Client: What stands out at this site on the target, a DUF1330 domain-containing protein from Pseudomonadota? The binder is a nanobody, numbered sequentially along its chain.

Target: MILKLTQDLSRGFVPWKEMYFENIARLEAIGGKLIFAGSEANDDNKMMVIMEFDSKEALQAFGGDEELKAKRAAAGALLETTVITPMSDESFY

Starting binder: QVQLQESGGGLVQAGDSLRLSCAASGRPISTHAMGWFRQAPGKEREFVAGISSSGGSTHYADFVKGRFTISRDNVKNTVYLQMNSLKPEDTAVYYCAASHFGRPPIYPELIDYWGQGTQVTVSS

Backbone model:
């Protein structure tokens, strides 16, 4: 399943990007995969990712991973601002 | 794991009020965004109201038009839906929902835990 995630940052995009690269193995072990990540050209504290999960259970494991949540928050992700949108079955990349 | 149980549904007249309750067990809901969805016969389950894990923000479907209020009590591990000025169109099974994410997703596919549902019937 492919989803869009948007959220606000407190420390700009680079610390979030570093946190992602440090945690790729953990994300893949959960069954998640990053397809795209970026910040807005005019606001480095507004970011979007496109992610793919193997199953709904993989998405639930990602959402319930308190250690990964703590790492995301330490990298500056404002977790209360996270908005998740499922993408259609016709999506491609 | 979180288990959710709704209560407070029933048969009422148009213009009446009801308060739905959702008792959570297994784990505290203080770390979960919570919401209410509804499903009328032959229709898809649709978002009604949501409240963030902190309780700091709320969201309502457009059809609510200020008639419903979501609230949470983390001490009692309970979420409420105050439903005022009920209309026959509000007739549905109402489901409590919990999400691991900080804001309640408006999409049923993103809900982690569902309640059993409680029937609300509004006669004219």
């Amino acid at each position: 399943m492919i989803l869009k995630l948007t959220q606000d940052l407190s420390r700009g995009f680079v610390p979030w990007k570093e946190m992602y690269f440090e945690n790729i193995a953990r994300l893949e072990a959960i069954g998640g995969k990053l397809i795209f990540a970026g910040s807005e050209a005019n606001d480095d504290n507004k970011m979007m990712v496109i992610m793919e999960f193997d199953s709904k259970e993989a998405l639930q494991a990602f959402g319930g991973d308190e250690e990964l949540k703590a790492k995301r928050a330490a990298a500056g992700a404002l977790l209360e601002t996270t908005v998740i949108t499922p993408m259609s079955d016709e999506s491609f990349y | 794991q979180v288990q959710l149980q709704e209560s407070g549904g029933g048969l009422v007249q148009a213009g009446d009020s009801l308060r739905l309750s959702c008792a959570a067990s297994g784990r505290p809901i203080s770390t979960h965004a919570m919401g209410w969805f509804r499903q009328a016969p032959g229709k898809e389950r649709e978002f009604v109201a949501g409240i963030s894990s902190s309780g700091g923000s709320t969201h309502y479907a457009d059809f609510v038009k200020g008639r419903f209020t979501i609230s949470r009590d983390n001490v009692k591990n309970t979420v409420y839906l105050q439903m005022n000025s009920l209309k026959p169109e509000d007739t549905a099974v109402y489901y409590c929902a919990a999400s691991h994410f900080g804001r309640p997703p408006i999409y049923p596919e993103l809900i982690d835990y569902w309640g059993q549902g409680t029937q609300v019937t509004v006669s004219s």

Consultant: F62, the site's only aromatic residue, in a helix that forms the binding surface together with a strand. The binder's CDR3 loop covers both: H100 and F101 meet the helix, while R103, Y107 and L110 lie along the strand. All structures and binding outcomes here come from computation, not measurement. Each mutant is compared with the working design, the best so far.

Client: Does R103W weaken the interaction?

Consultant: Yes, it is predicted to weaken. R103 rests against target V83, but the tryptophan mutant has no reliable pose. A rigid double ring may fit poorly where a flexible chain lay.

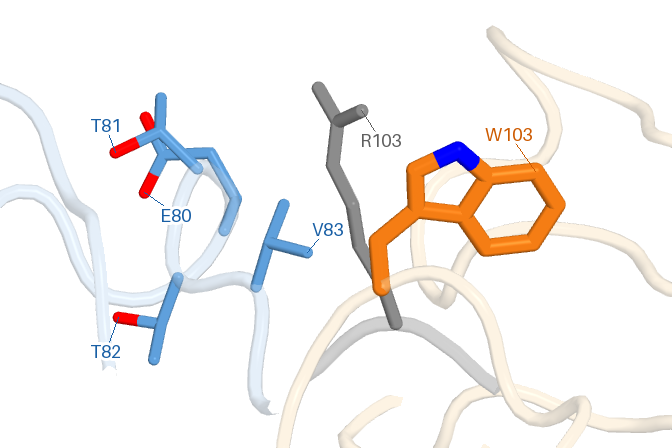
R103W near target E80, T81, T82 and V83, with the old side chain gray, the new one orange and target residues blue. The close-ups each come from a single predicted structure, whose polar contacts are dashed; some don't hold up in repeat predictions, and the text doesn't count them.

Client: In which direction do G102L and E109N together push binding?

Consultant: Downward, in the prediction. Binder G102 only grazes target L79, as E109 does target K56, and the mutant cannot be placed with confidence. Added bulk or lost charge could be responsible.

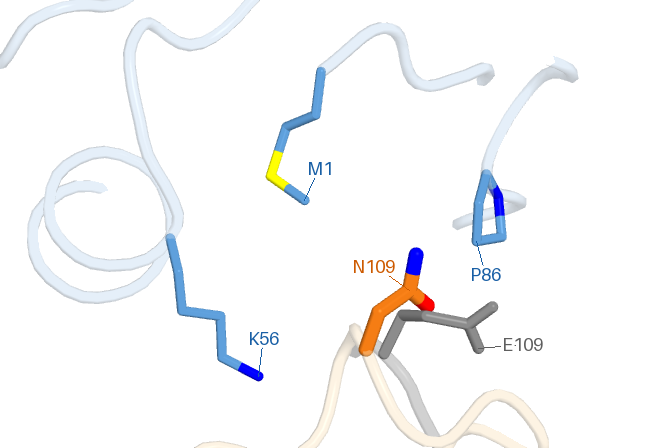
E109N with target M1, K56 and P86.

Client: Is F101M positive, negative or null for affinity?

Consultant: Negative, most likely, as modelled. The F101 ring sits against target L59, F62, G63 and I84, a largely nonpolar patch. Methionine is also greasy but lacks a flat face, and its pose is uncertain.

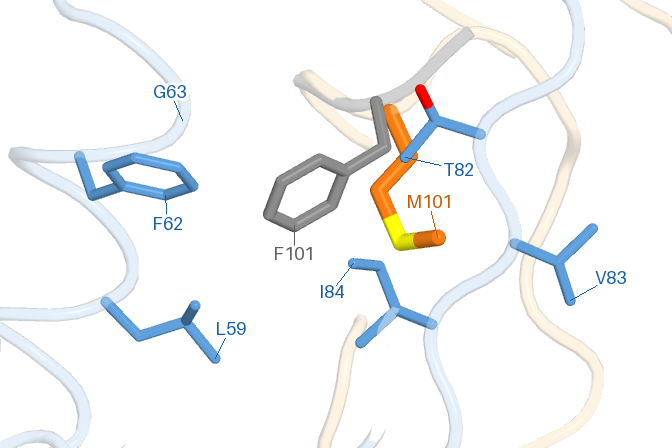
F101M laid onto the earlier pose, with target L59, F62, G63, T82, V83 and I84.

Client: Would F101L be worth keeping?

Consultant: No, predicted binding declines, again without a dependable pose. Leucine is shorter than phenylalanine and may not span the patch from helix to strand.

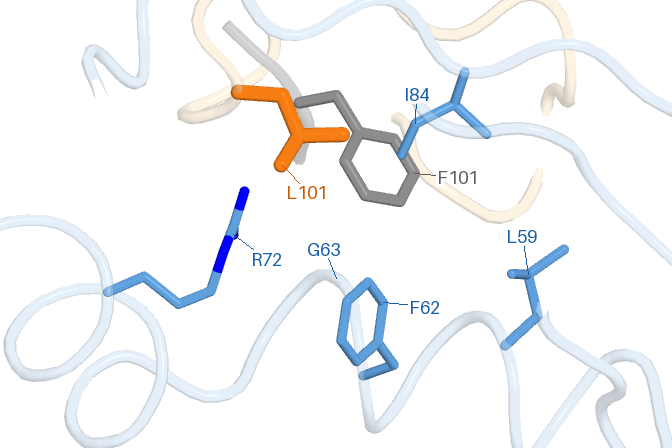
F101L with target L59, F62, G63, R72 and I84.

Client: Do I111V and D112N together strengthen or weaken the complex?

Consultant: They are predicted to weaken it, leaving the pose unresolved. Binder I111 and D112 make backbone hydrogen bonds with target K56 and Q60. The new residues could do likewise, so the contacts don't explain the loss or assign it to either edit.

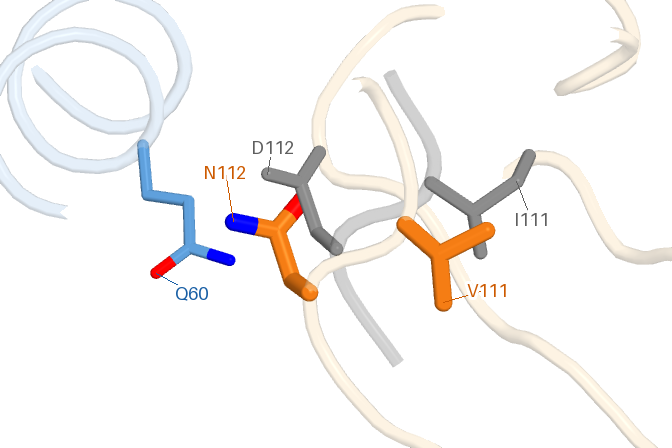
I111V and D112N with target Q60.

Client: Does F101V weaken the interaction?

Consultant: Yes, the model has it weaker, with no trustworthy pose. Valine offers even less reach toward target F62 and I84. With methionine and leucine also falling short, I infer that this patch favors the ring's size and shape.

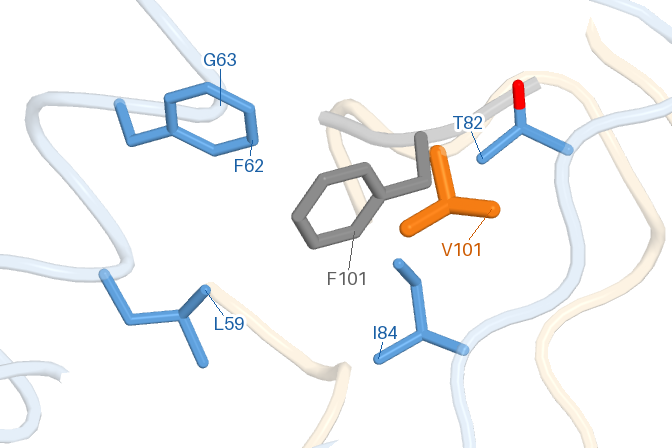
F101V laid onto the earlier pose, with target L59, F62, G63, T82 and I84.

Client: Which way does R103K push binding?

Consultant: Nowhere; predicted binding stays about level. Lysine keeps the contact with target V83 and adds T81, so another long, flexible chain seems to serve equally well. The starting sequence remains the working design.

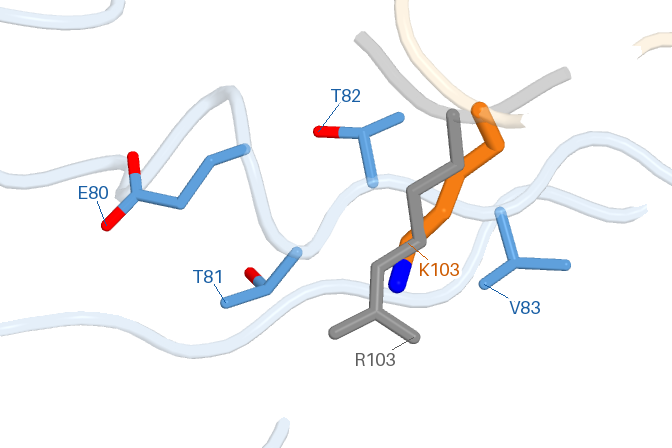
R103K with target E80, T81, T82 and V83.

Client: How does I111Y rate for affinity?

Consultant: Negative, according to the prediction, and the pose is unclear. I111 holds target K56 through its backbone, so a bulkier side chain may act indirectly, by disturbing the binder's own loop.

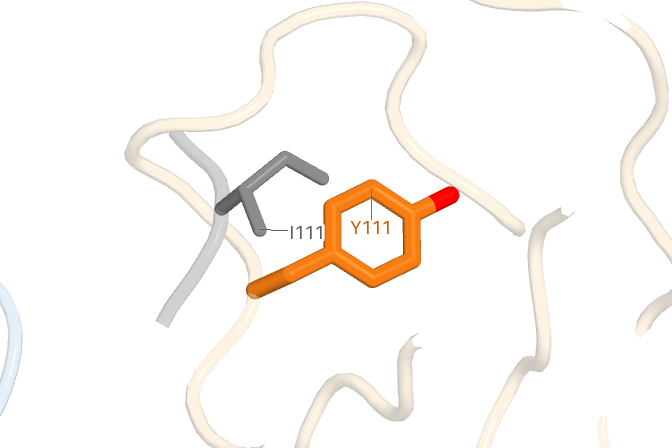
I111Y, with no target residue close enough to be drawn.

Client: If L110N were adopted, would it help binding?

Consultant: No, binding is expected to decline. L110 lies against target I84 and P86, whose nonpolar side chains offer an amide no hydrogen-bond partner. That mismatch is plausible, though the mutant has no settled pose to confirm it.

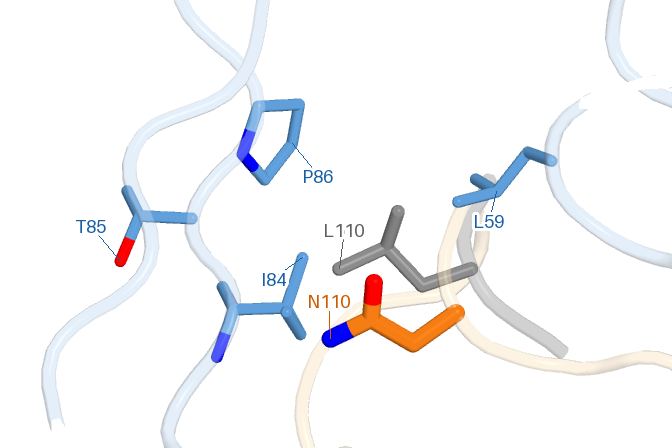
L110N laid onto the earlier pose, with target L59, I84, T85 and P86.

Client: Does S53R strengthen or weaken the complex?

Consultant: It strengthens the modelled complex and becomes the working design. In CDR2, S53 has no lasting target contact, whereas arginine reaches target E80, an acidic partner suited to its charge. The pose also shifts. Binder E44 gains a salt bridge with target K56, and F101 meets target T82. H100 leaves target G63 and G64 and trades its hydrogen bond with K69 for packing. The gain may come from this whole rearrangement.

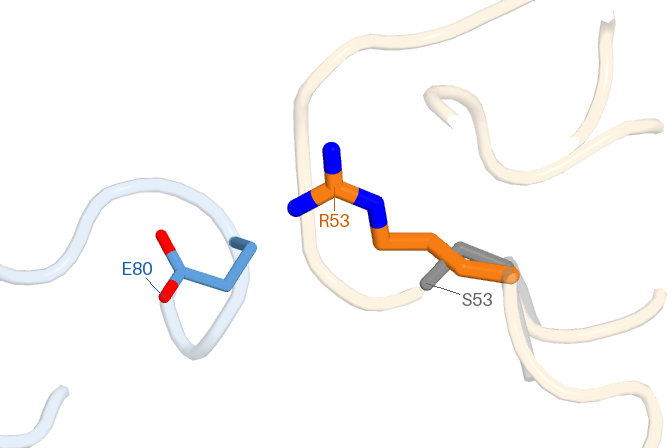
S53R with target E80, the old binder laid onto the new pose.

Client: Do I106L and Y107L together weaken the interaction?

Consultant: Yes, the predicted loss is large, and no reliable pose remains. In the shifted pose, I106 touches target P86 while Y107 covers target L3, L59, I84 and P86. Losing that broad ring could be costly, but I106L may contribute too.

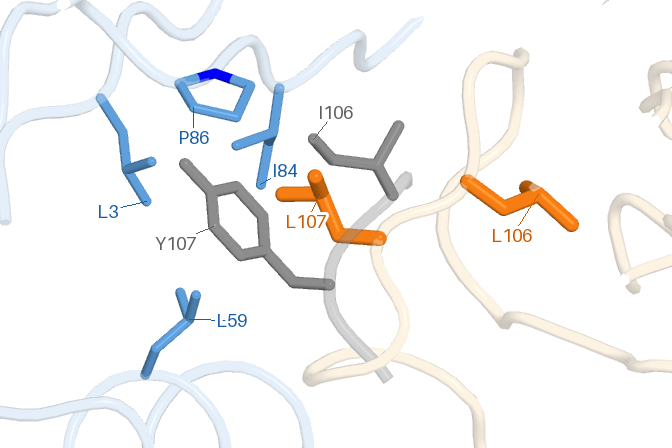
Y107L and I106L with target L3, L59, I84 and P86.

Client: In which direction do R53S and P105S together push binding?

Consultant: Sharply upward in the prediction, giving a new working design. The restored S53 only brushes target E80, and the pose shifts again. Binder E44 loses its salt bridge, G102 its backbone bond with target T82, and H100 its packing on target K69. In exchange, H100 returns to target G63 and hydrogen-bonds to the backbone of Q60 and G64.

Only P105S now differs from the start, so it accounts for the gain over that sequence. Neither proline nor serine there has steady target contact; perhaps removing proline's constraint lets CDR3 settle better.

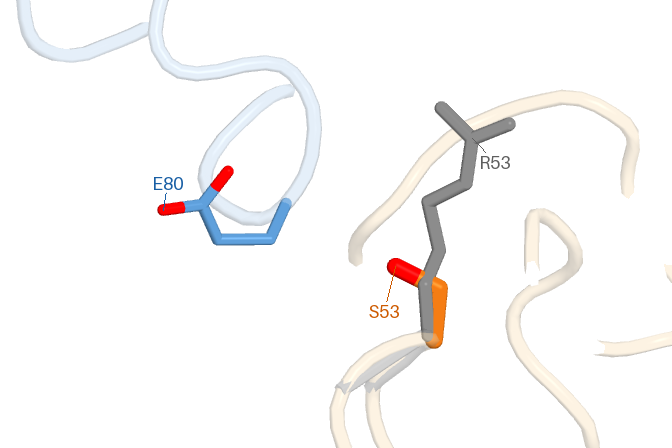
R53S with target E80, the old binder laid onto the new pose.

Client: Is R103D positive, negative or null?

Consultant: Strongly negative, as computed, with the pose in doubt. R103 now lies along target T81, T82 and V83, hydrogen-bonds to the backbone of E80, and pairs backbone to backbone with T82. Aspartate is probably too short for this, and E80 may repel its charge.

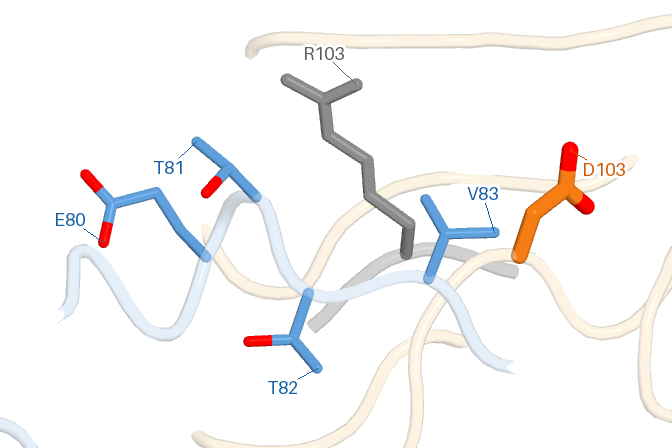
R103D laid onto the earlier pose, with target E80, T81, T82 and V83.

Client: Would G102L alone be worth keeping?

Consultant: No, modelled binding declines. Leucine presses on target L79 and E80, which glycine merely skims. Binder R103 gains packing on target E80, and E109 on target P86, but R103 loses its backbone pairing with T82 and its packing on T82 and V83. The bulk seems to lever the loop off the strand.

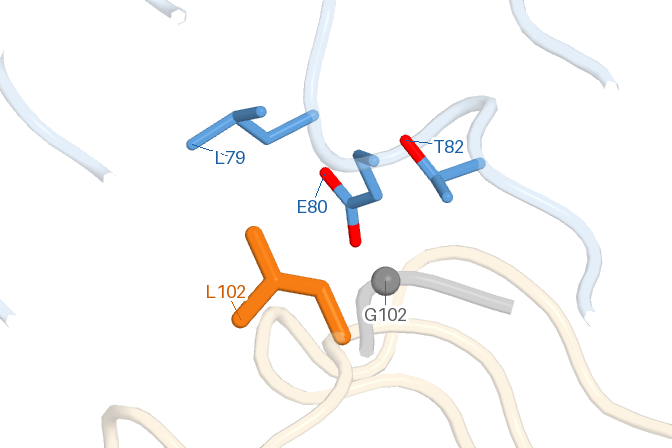
G102L with target L79, E80 and T82.

Client: Does I111F strengthen or weaken the complex?

Consultant: It weakens the predicted complex greatly. The backbone bond to target K56 fades to a faint touch, and binder H100 loses its bonds to target Q60 and G64. As with tyrosine, a ring here may distort CDR3.

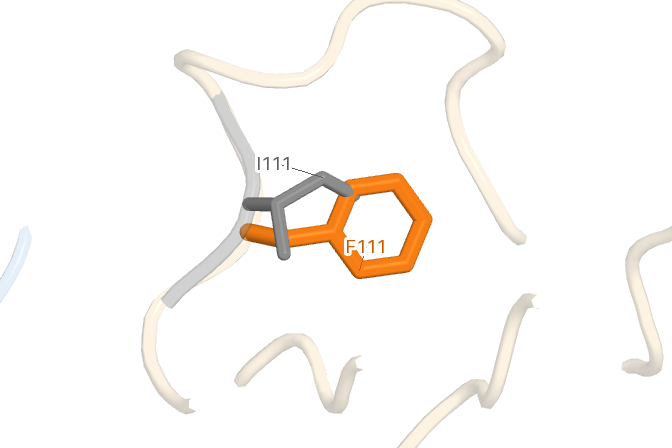
I111F, with no target residue near enough to be shown.

Client: Does R103Q weaken the interaction?

Consultant: No, the predicted interaction tightens, and this becomes the working design. Glutamine keeps arginine's contacts with target E80 through V83, so positive charge appears unnecessary. Binder S53 also gains a hydrogen bond to E80. Perhaps the smaller, neutral side chain leaves that carboxylate more available to CDR2.

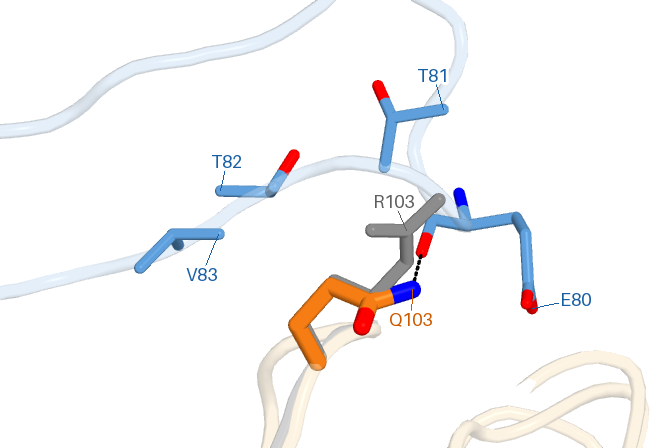
R103Q with target E80, T81, T82 and V83.

Client: Which way does G102Y push binding?

Consultant: Downward, by the model. Tyrosine adds packing against target L79 and E80, but binder S52 and S54 lose hydrogen bonds to E80, and F101 loses target T82. Like leucine, it appears to make its own contacts at its neighbors' expense.

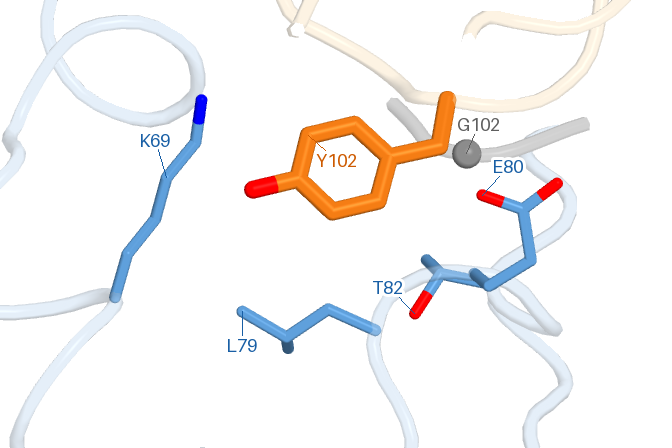
G102Y with target K69, L79, E80 and T82.

Client: How do H100N and Q103N together rate?

Consultant: Very negative for predicted affinity. N100 keeps target G63 and K69 but loses the bonds to Q60 and G64. N103 still hydrogen-bonds to the backbone of target E80 and T82 and touches V83, but no longer packs on T81 or T82. Binder S52, S53 and S54 all lose bonds to E80. Both replacements may lack reach, though their effects cannot be separated.

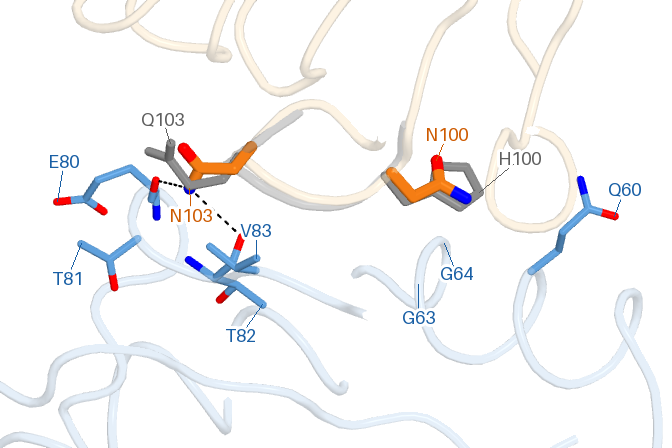
Q103N and H100N with target Q60, G63, G64, E80, T81, T82 and V83.

Client: Would Q103H be worth adopting?

Consultant: No, computed binding falls. Histidine keeps the backbone pairing with target T82 and the contact with V83, but gives up the bond to E80 and the packing on T81 and T82. Binder S52 and S53 lose their bonds to target E80, and D112 its bond to target Q60. A ring seems less able than glutamine to follow this surface.

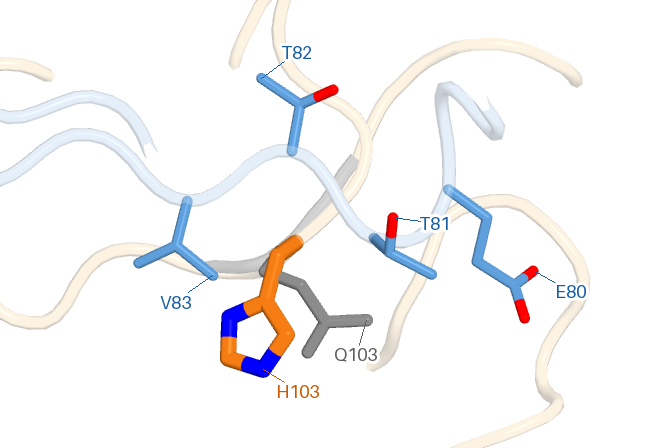
Q103H with target E80, T81, T82 and V83.

Client: Which design is best overall?

Consultant: The one carrying R103Q and P105S. It is predicted to bind far better than the start, with a confidently modelled interface.

Final binder: QVQLQESGGGLVQAGDSLRLSCAASGRPISTHAMGWFRQAPGKEREFVAGISSSGGSTHYADFVKGRFTISRDNVKNTVYLQMNSLKPEDTAVYYCAASHFGQPSIYPELIDYWGQGTQVTVSS

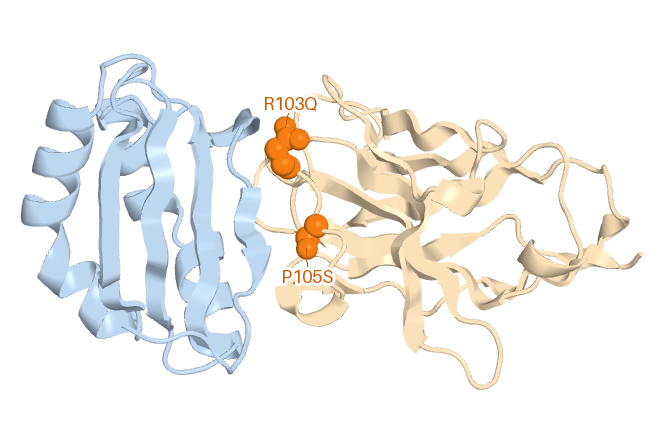
The final complex, with the target pale blue, the binder pale orange and the side chains that differ from the start as orange spheres.

Client: What does this target want from a binder?

Consultant: The predictions favor an aromatic ring at binder position 101, against target L59, F62 and I84, with H100 hydrogen-bonding to the helix backbone. Along the strand, they favor the nonpolar surfaces of Y107 and L110 over target T85 and P86, and a flexible, polar side chain with enough reach at 103, glutamine being the best tried. Binder serines 52 to 54 supply hydrogen bonds to target E80, while binder R27 forms a salt bridge with target E66, a contact no edit tests.

Loop shape seems to matter too, with glycine favored at binder 102, serine over proline at 105, and isoleucine at 111. The predictions argue against bulk at 102, rings at 103 or 111, aspartate at 103, nonaromatic replacements at 101 and asparagine at 110.